# A nanobody interface on a PTS EIIB domain

A surface rich in charges and amides poses a difficult chemical problem: its polar groups are already well served by water, and a binder must replace whatever hydration it removes. The site considered here, on a PTS EIIB type-1 domain-containing protein from Mycoplasmatota, is such a surface, with hydrophobic side chains scattered among its helices and loops. All structures and binding effects below are predicted by computation, and none is measured in a laboratory.

Target sequence: MKTSDKILMTFLTIITFGLIWIKWNKDKKHTKNTIYQLNKLPCDVEKLVENINLDNIVSIKKTSTRIIIQIKDSTLVNQQAIKDTKGVSGLFISSQSISIIFGEYTSAVYEELLKIKDK

Starting nanobody: EVQLVESGGGLVQAGGSLRLSCAASGSISRFNNQRWYRQAPGKQRELVASIFSNGVANYVDSVKGRFTISRDNAENTLYLQMNSLKPEDTAVYYCWDRPKGLLYTSYWGQGTQVTVSS

Predicted starting complex, target first:
Amino acid sequence: MKTSDKILMTFLTIITFGLIWIKWNKDKKHTKNTIYQLNKLPCDVEKLVENINLDNIVSIKKTSTRIIIQIKDSTLVNQQAIKDTKGVSGLFISSQSISIIFGEYTSAVYEELLKIKDK
Amino acid sequence: EVQLVESGGGLVQAGGSLRLSCAASGSISRFNNQRWYRQAPGKQRELVASIFSNGVANYVDSVKGRFTISRDNAENTLYLQMNSLKPEDTAVYYCWDRPKGLLYTSYWGQGTQVTVSS
């Protein structure tokens, strides 16, 4: 194996590992920063608001998989209609809050809820 | 526009019954959520019962088992059947409506007086 061939193989190896490392770090960083959130609405969020009643909403917060809504009165909530909403995998209701599990749709639904509430 | 007109109020002795009606008029063709509220003298208006188009009905604890909210969709009329009335049920009763597709607007009736004597 000629010395020039060894230098070329070493150079290509360094470039290849460098490109793999950059791509792997980019993918890893990207995965950490955007995990499991779809930028797509699973349901009509205005209908979701109709089932909670807009004037019943005090505040809206989210976690990675849930939307937590502070409410004035849980008797104003159509809980069966929320359970039946596409994209909802769980619903927990207390006297002053509702917690809706949206999973990968959480960020998209949250942003739409904020737009509706802030109008 | 929706106009709501309550009727069926009056004076009744404790233990008696009344049925309130709320007739809706105007462009209210898409029932979604209707409610009964009441306001006693010197008190804030409070929810009594709520009904949704999917049949879900909710009640405040003080009226559960005594009051029944219902709707006649053909006549576009909301009802409140009030049984086993108590003096503390004395109030002006209001119907409330939020039609499907309206998020920011709701409609109130003028109210009907219910007086329960001991």

Residues are numbered sequentially along each chain, not by an antibody scheme. The nanobody's CDR2 lies against the target loop from Thr75 to Asn78, its CDR1 meets the target's Asn53, and its CDR3 reaches the helical surface around the target's Glu50 and Asp55. Each step mutates the parent, meaning the best design so far, and is compared with it.

## CDR2 and CDR3 across the site

The first step puts serine in place of Val56, which packs against the target's Asn78, and tyrosine in place of Gly101, whose backbone hydrogen-bonds to the target's Glu50. The variant ranks far lower, with no reliable bound arrangement. Lost packing or crowding at the former glycine could each be responsible.

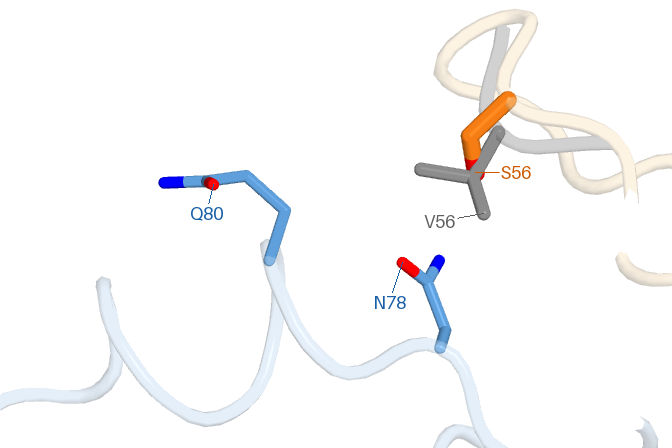
Serine (orange) in place of Val56 (gray), overlaid on the parent's pose, with target residues Asn78 and Gln80 in blue. These views use one predicted model apiece and draw its polar contacts as dashes; a bond that most other predictions lack is treated as absent in the text.

Next comes serine in place of Asn54, a CDR2 residue that hydrogen-bonds to the target's Asn78. Predicted binding is greatly reduced, and the placement of the nanobody becomes uncertain. Serine may be too short or too mobile to maintain the bond.

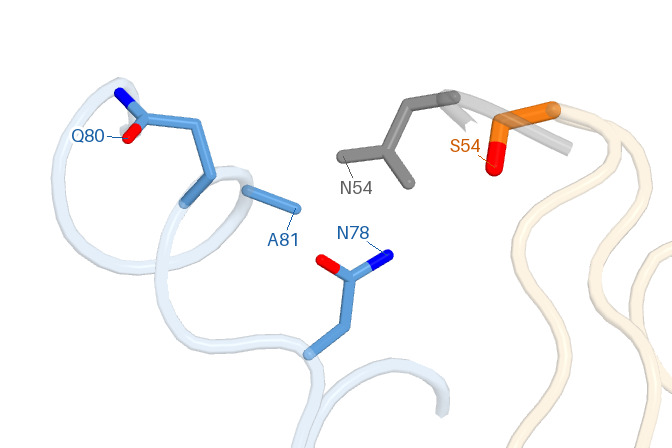
Serine in place of Asn54, near target residues Asn78, Gln80 and Ala81.

The third step tries threonine in place of the same Asn54, with aspartate in place of Leu102, which only grazes the target's Glu50. Predicted binding is essentially unchanged, so the parent stays. Thr54 keeps the bond to Asn78, perhaps because branching steadies its hydroxyl, and Asp102 remains peripheral. The binder's Asn32 gains a hydrogen bond to the Glu50 backbone and its Arg35 a salt bridge to Asp55, without net benefit.

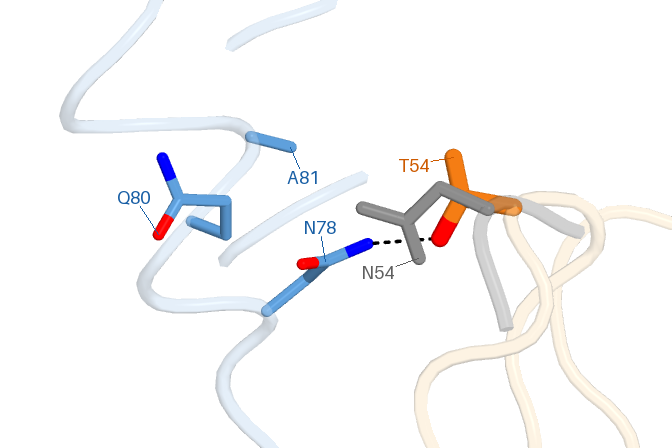
Threonine in place of Asn54, near target residues Asn78, Gln80 and Ala81.

Aspartate in place of Asn58 is then paired with serine in place of Leu103. Asn58 rests on the target's Thr75 and hydrogen-bonds to its backbone, while Leu103 lies against the target's Glu46, Val49 and Glu50. The modelled interface deteriorates severely, leaving no well-defined complex. Aspartate lacks the amide's hydrogen-bond donor and serine removes hydrophobic surface, but their effects cannot be separated.

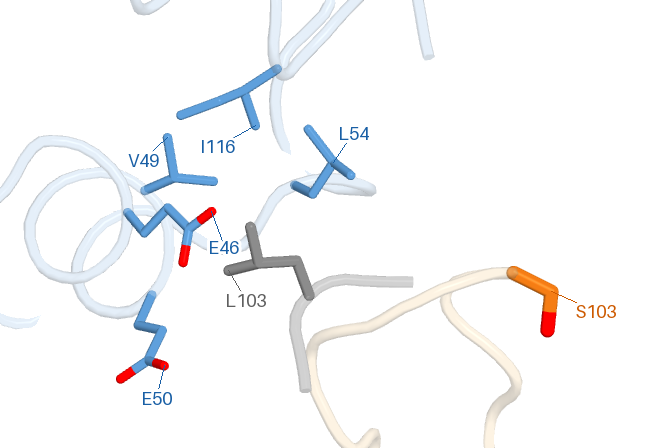
Serine in place of Leu103, overlaid on the parent's pose near target residues Glu46, Val49 and Glu50.

The fifth step places arginine in place of Lys100, a CDR3 residue in marginal contact with the target's Glu50. The variant ranks about level with the parent and is not kept. Arginine makes equally little contact, so exchanging one long cation for another probably matters little here.

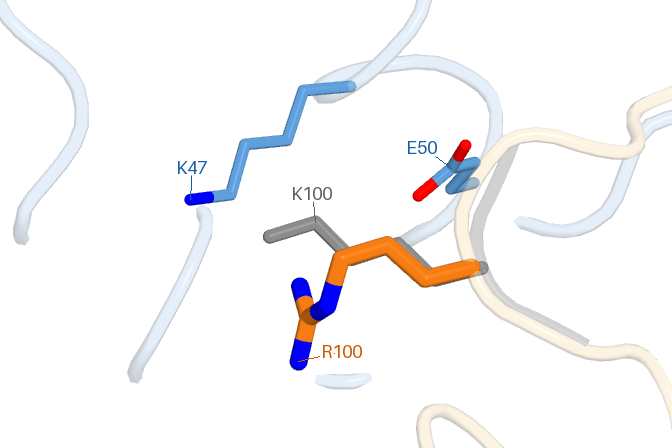
Arginine in place of Lys100, near target residues Lys47 and Glu50.

## The loop from Thr75 to Asn78

With tyrosine in place of Asn58, the amide that contacts the target's Thr75 is mutated alone. This design ranks far lower and has no dependable docking position. A large ring is probably a poor substitute for a compact polar group so close to the target's main chain.

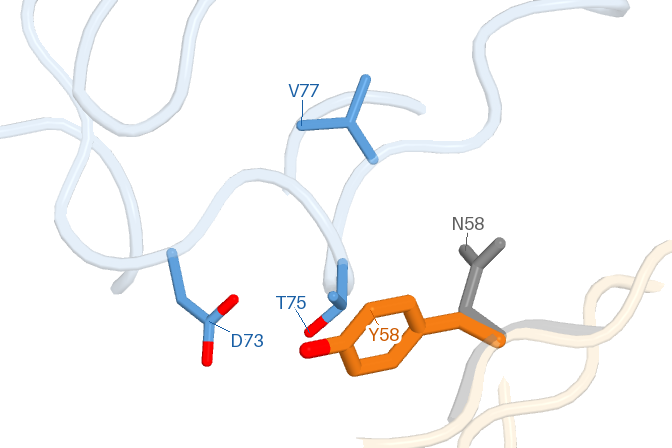
Tyrosine in place of Asn58, overlaid on the parent's pose near target residues Asp73, Thr75 and Val77.

The seventh step combines leucine in place of Phe52, whose ring covers the target's Leu76, Val77 and Asn78, with histidine in place of Asn54, the hydrogen-bond partner of Asn78. Predicted binding is sharply reduced, and no convincing complex emerges. Both mutations alter the hold on one loop, and this step cannot apportion the loss.

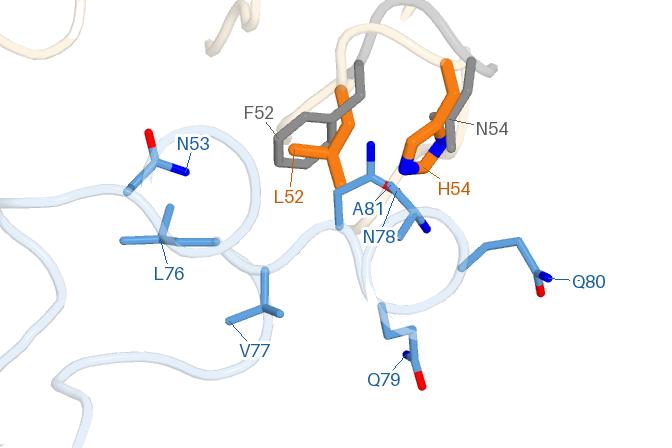
Leucine in place of Phe52 and histidine in place of Asn54, overlaid on the parent's pose near target residues Leu76, Val77 and Asn78.

Tryptophan in place of Phe52 sets a larger ring against the same three loop residues. The modelled interface neither improves nor deteriorates appreciably, and phenylalanine is retained. Trp52 keeps contact with the target's Val77 and Asn78 and reaches Glu50 and Asn51, but gives up Leu76, which suggests an even trade.

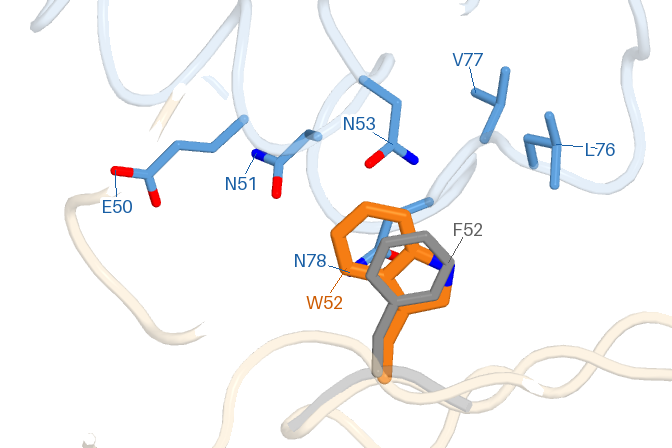
Tryptophan in place of Phe52, among target residues Glu50, Asn51, Leu76, Val77 and Asn78.

## Contacts around Asp55 and Asn78

The ninth step introduces tyrosine in place of Arg98, the CDR3 residue that forms a salt bridge with the target's Asp55. The variant ranks far lower, with no trustworthy binding geometry. The charge pair is necessarily lost, and a rigid ring may also fit badly where a flexible chain lay.

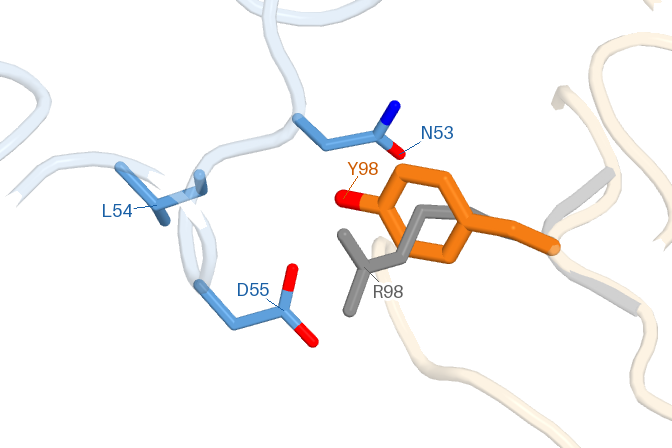
Tyrosine in place of Arg98, overlaid on the parent's pose near target residues Asn53, Leu54 and Asp55.

Aspartate in place of Asn54 adds a charge to the partner of the target's Asn78 while preserving its shape. Predicted binding is improved, and this design becomes the parent. The hydrogen bond persists, plausibly strengthened because a carboxylate is a good acceptor for an amide. Elsewhere, the binder's Phe52 reaches Asn51, its Asn32 packs against Glu50 and its Arg35 pairs with Asp55, while its Asn33 loses a hydrogen bond to Asn53. The Arg35 bridge also appears in the third step, so it is unlikely to explain the gain alone.

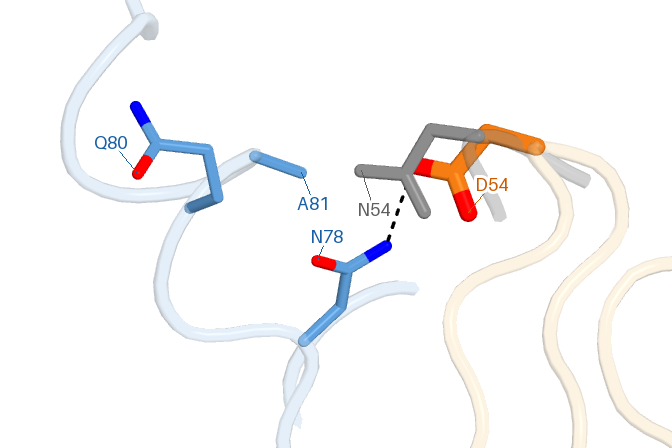
Aspartate in place of Asn54, near target residues Asn78, Gln80 and Ala81.

## The hydrophobic contacts

On this parent, leucine in place of Phe52 is tested alone, removing a ring that now spans the target's Asn51, Leu76, Val77 and Asn78. The modelled interface deteriorates greatly, and the nanobody finds no settled position. Since tryptophan is tolerated in the earlier parent, the site appears to need a broad aromatic face as well as hydrophobicity.

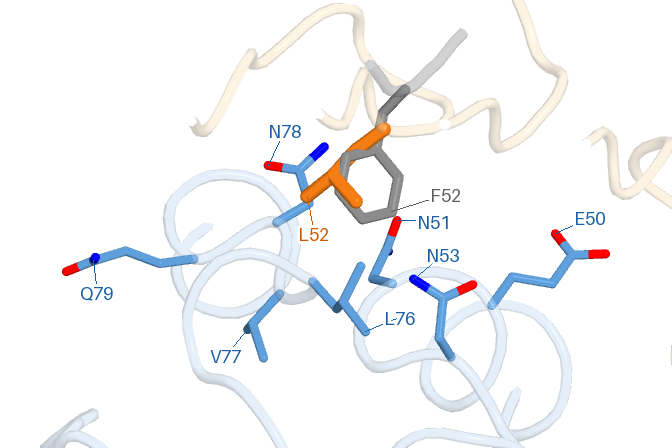
Leucine in place of Phe52, overlaid on the parent's pose near target residues Asn51, Leu76, Val77 and Asn78.

The twelfth step puts phenylalanine in place of Leu103, which sits against the target's Glu46, Val49 and Glu50. It ranks lower. Phe103 makes no persistent contact, and although the binder's Lys100 now leans on Glu50, its Gly101 and Arg98 lose hydrogen bonds to Glu50 and Asn53, respectively. The ring probably cannot occupy leucine's place on the helix, and so shifts CDR3.

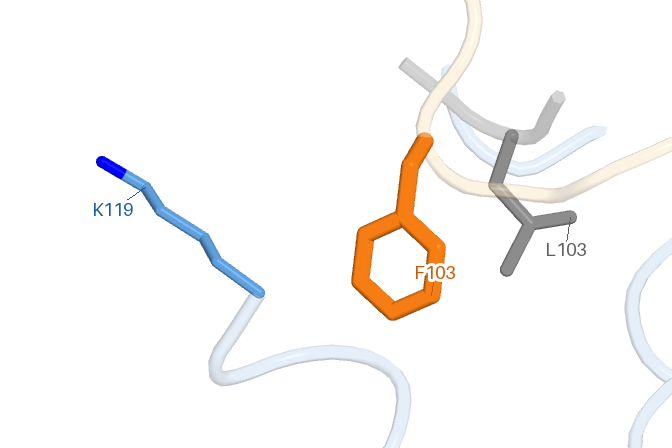
Phenylalanine in place of Leu103, with the parent overlaid on the variant's pose and target residue Lys119 drawn.

## The polar surface around Glu50 and Asn53

In CDR1, serine in place of Asn33 shortens a side chain that packs against the target's Asn53. Predicted binding is reduced. Ser33 nevertheless hydrogen-bonds to Asn53, and the binder's Ser50 gains a bond to the Thr75 backbone, so the contacts do not explain the decline.

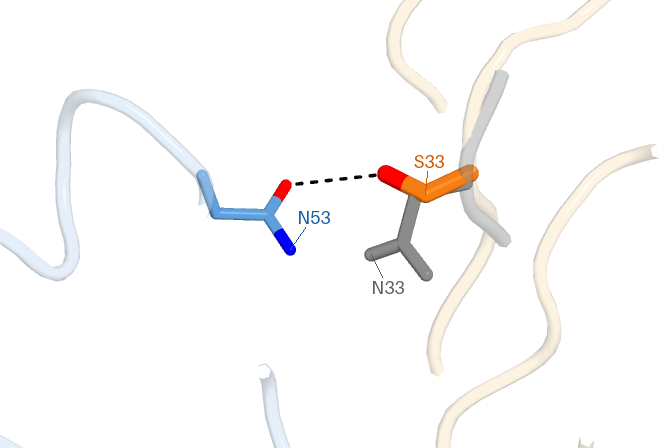
Serine in place of Asn33, beside target residue Asn53.

Glutamine in place of Arg98 removes the charge from a residue that now both hydrogen-bonds to the target's Asn53 and pairs with Asp55. The modelled interface improves, and the mutation is carried forward. Gln98 has no lasting target contact, but the binder's Asn33 gains hydrogen bonds to Asn53 and the Glu50 backbone, and its framework Leu47 meets Thr75. With Arg35 already serving Asp55, a second arginine may be dispensable. Tyrosine's poor showing could therefore reflect its bulk, or the absence of the Arg35 bridge in the earlier parent.

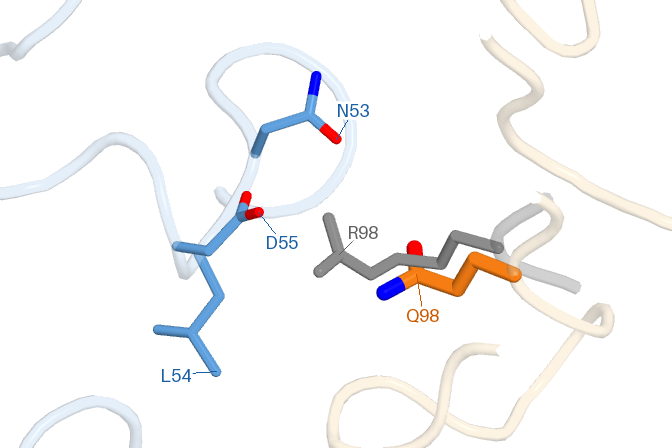
Glutamine in place of Arg98, near target residues Asn53, Leu54 and Asp55.

The fifteenth step combines serine in place of Asn33, now bonded to the target's Glu50 backbone and Asn53, with serine in place of Leu102, which has no regular contact. The design ranks far lower. Ser33 keeps only the Asn53 bond, Ser102 merely brushes Glu50, and the binder's Leu47 leaves Thr75. The binder's Asn32 picks up a bond to the Glu50 backbone, evidently without compensating. Shortening residue 33 is a likely contributor, given its effect alone, but Ser102 may share responsibility.

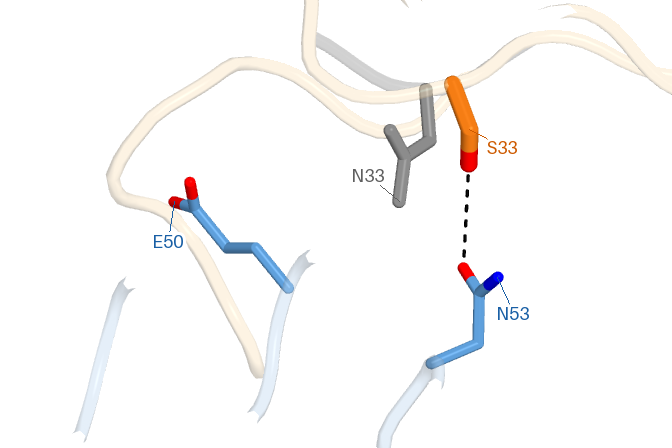
Serine in place of Asn33, beside target residues Glu50 and Asn53.

Serine in place of Arg30, which makes no sustained contact, is then combined with glycine in place of Asn32, which hydrogen-bonds to the target's Glu50. Predicted binding is improved, and both mutations are kept. Neither new residue holds a steady contact, so the cause is unclear. Glycine may relax CDR1, or losing arginine may ease repulsion from the target's Lys47, but neither mutation is tested alone.

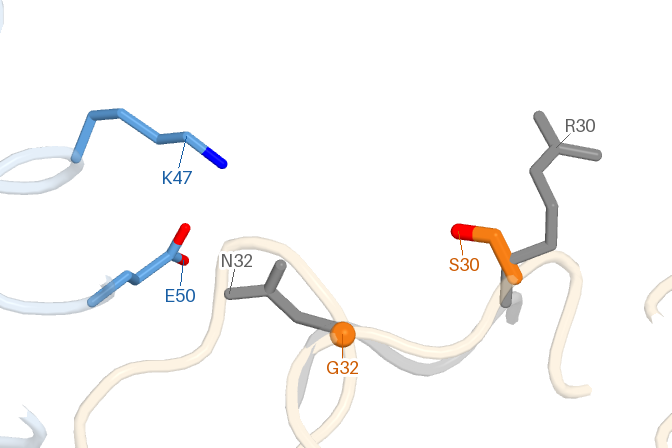
Glycine in place of Asn32 and serine in place of Arg30, near target residues Lys47 and Glu50.

## What the target asks of a binder

The best design carries Ser30, Gly32, Asp54 and Gln98. It ranks far higher than the starting nanobody, and its interface is predicted with confidence.

Final nanobody: EVQLVESGGGLVQAGGSLRLSCAASGSISSFGNQRWYRQAPGKQRELVASIFSDGVANYVDSVKGRFTISRDNAENTLYLQMNSLKPEDTAVYYCWDQPKGLLYTSYWGQGTQVTVSS

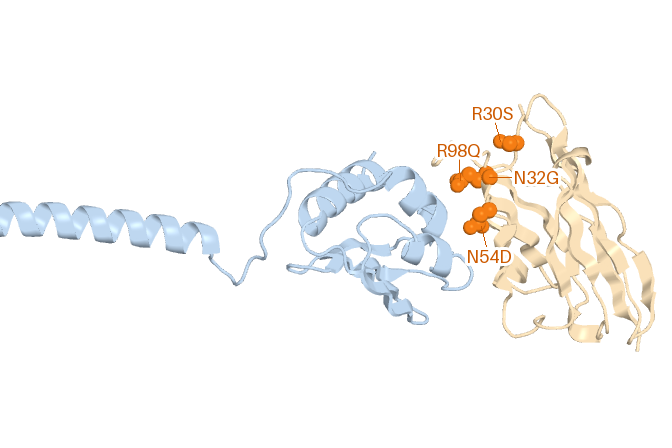
The final complex, with the target in pale blue, the binder in pale orange and the side chains that differ from the start as orange spheres.

Against the target loop from Thr75 to Asn78, the predictions favor an aromatic ring at binder position 52, aspartate at 54 to accept a hydrogen bond from Asn78, and asparagine at 58 to engage the backbone. The binder's Leu47, Ser50 and Val56 complete this contact. In the centre, they favor asparagine at 33, linking the target's Glu50 and Asn53, and a neutral glutamine at 98, with the binder's Arg35 pairing with Asp55. On the helical side, leucine suits position 103, while the binder's Gly101 bonds to Glu50 and its untested Tyr104 covers the target's Leu54, Ile116 and Lys119. Small residues at 30 and 32 are favored as a pair.

The predictions argue against leucine at binder position 52, serine at 33 or 54, tyrosine at 58 or 98, and phenylalanine at 103. An added hydrogen bond or salt bridge does not by itself raise predicted binding here, and side-chain size and shape appear to matter at least as much.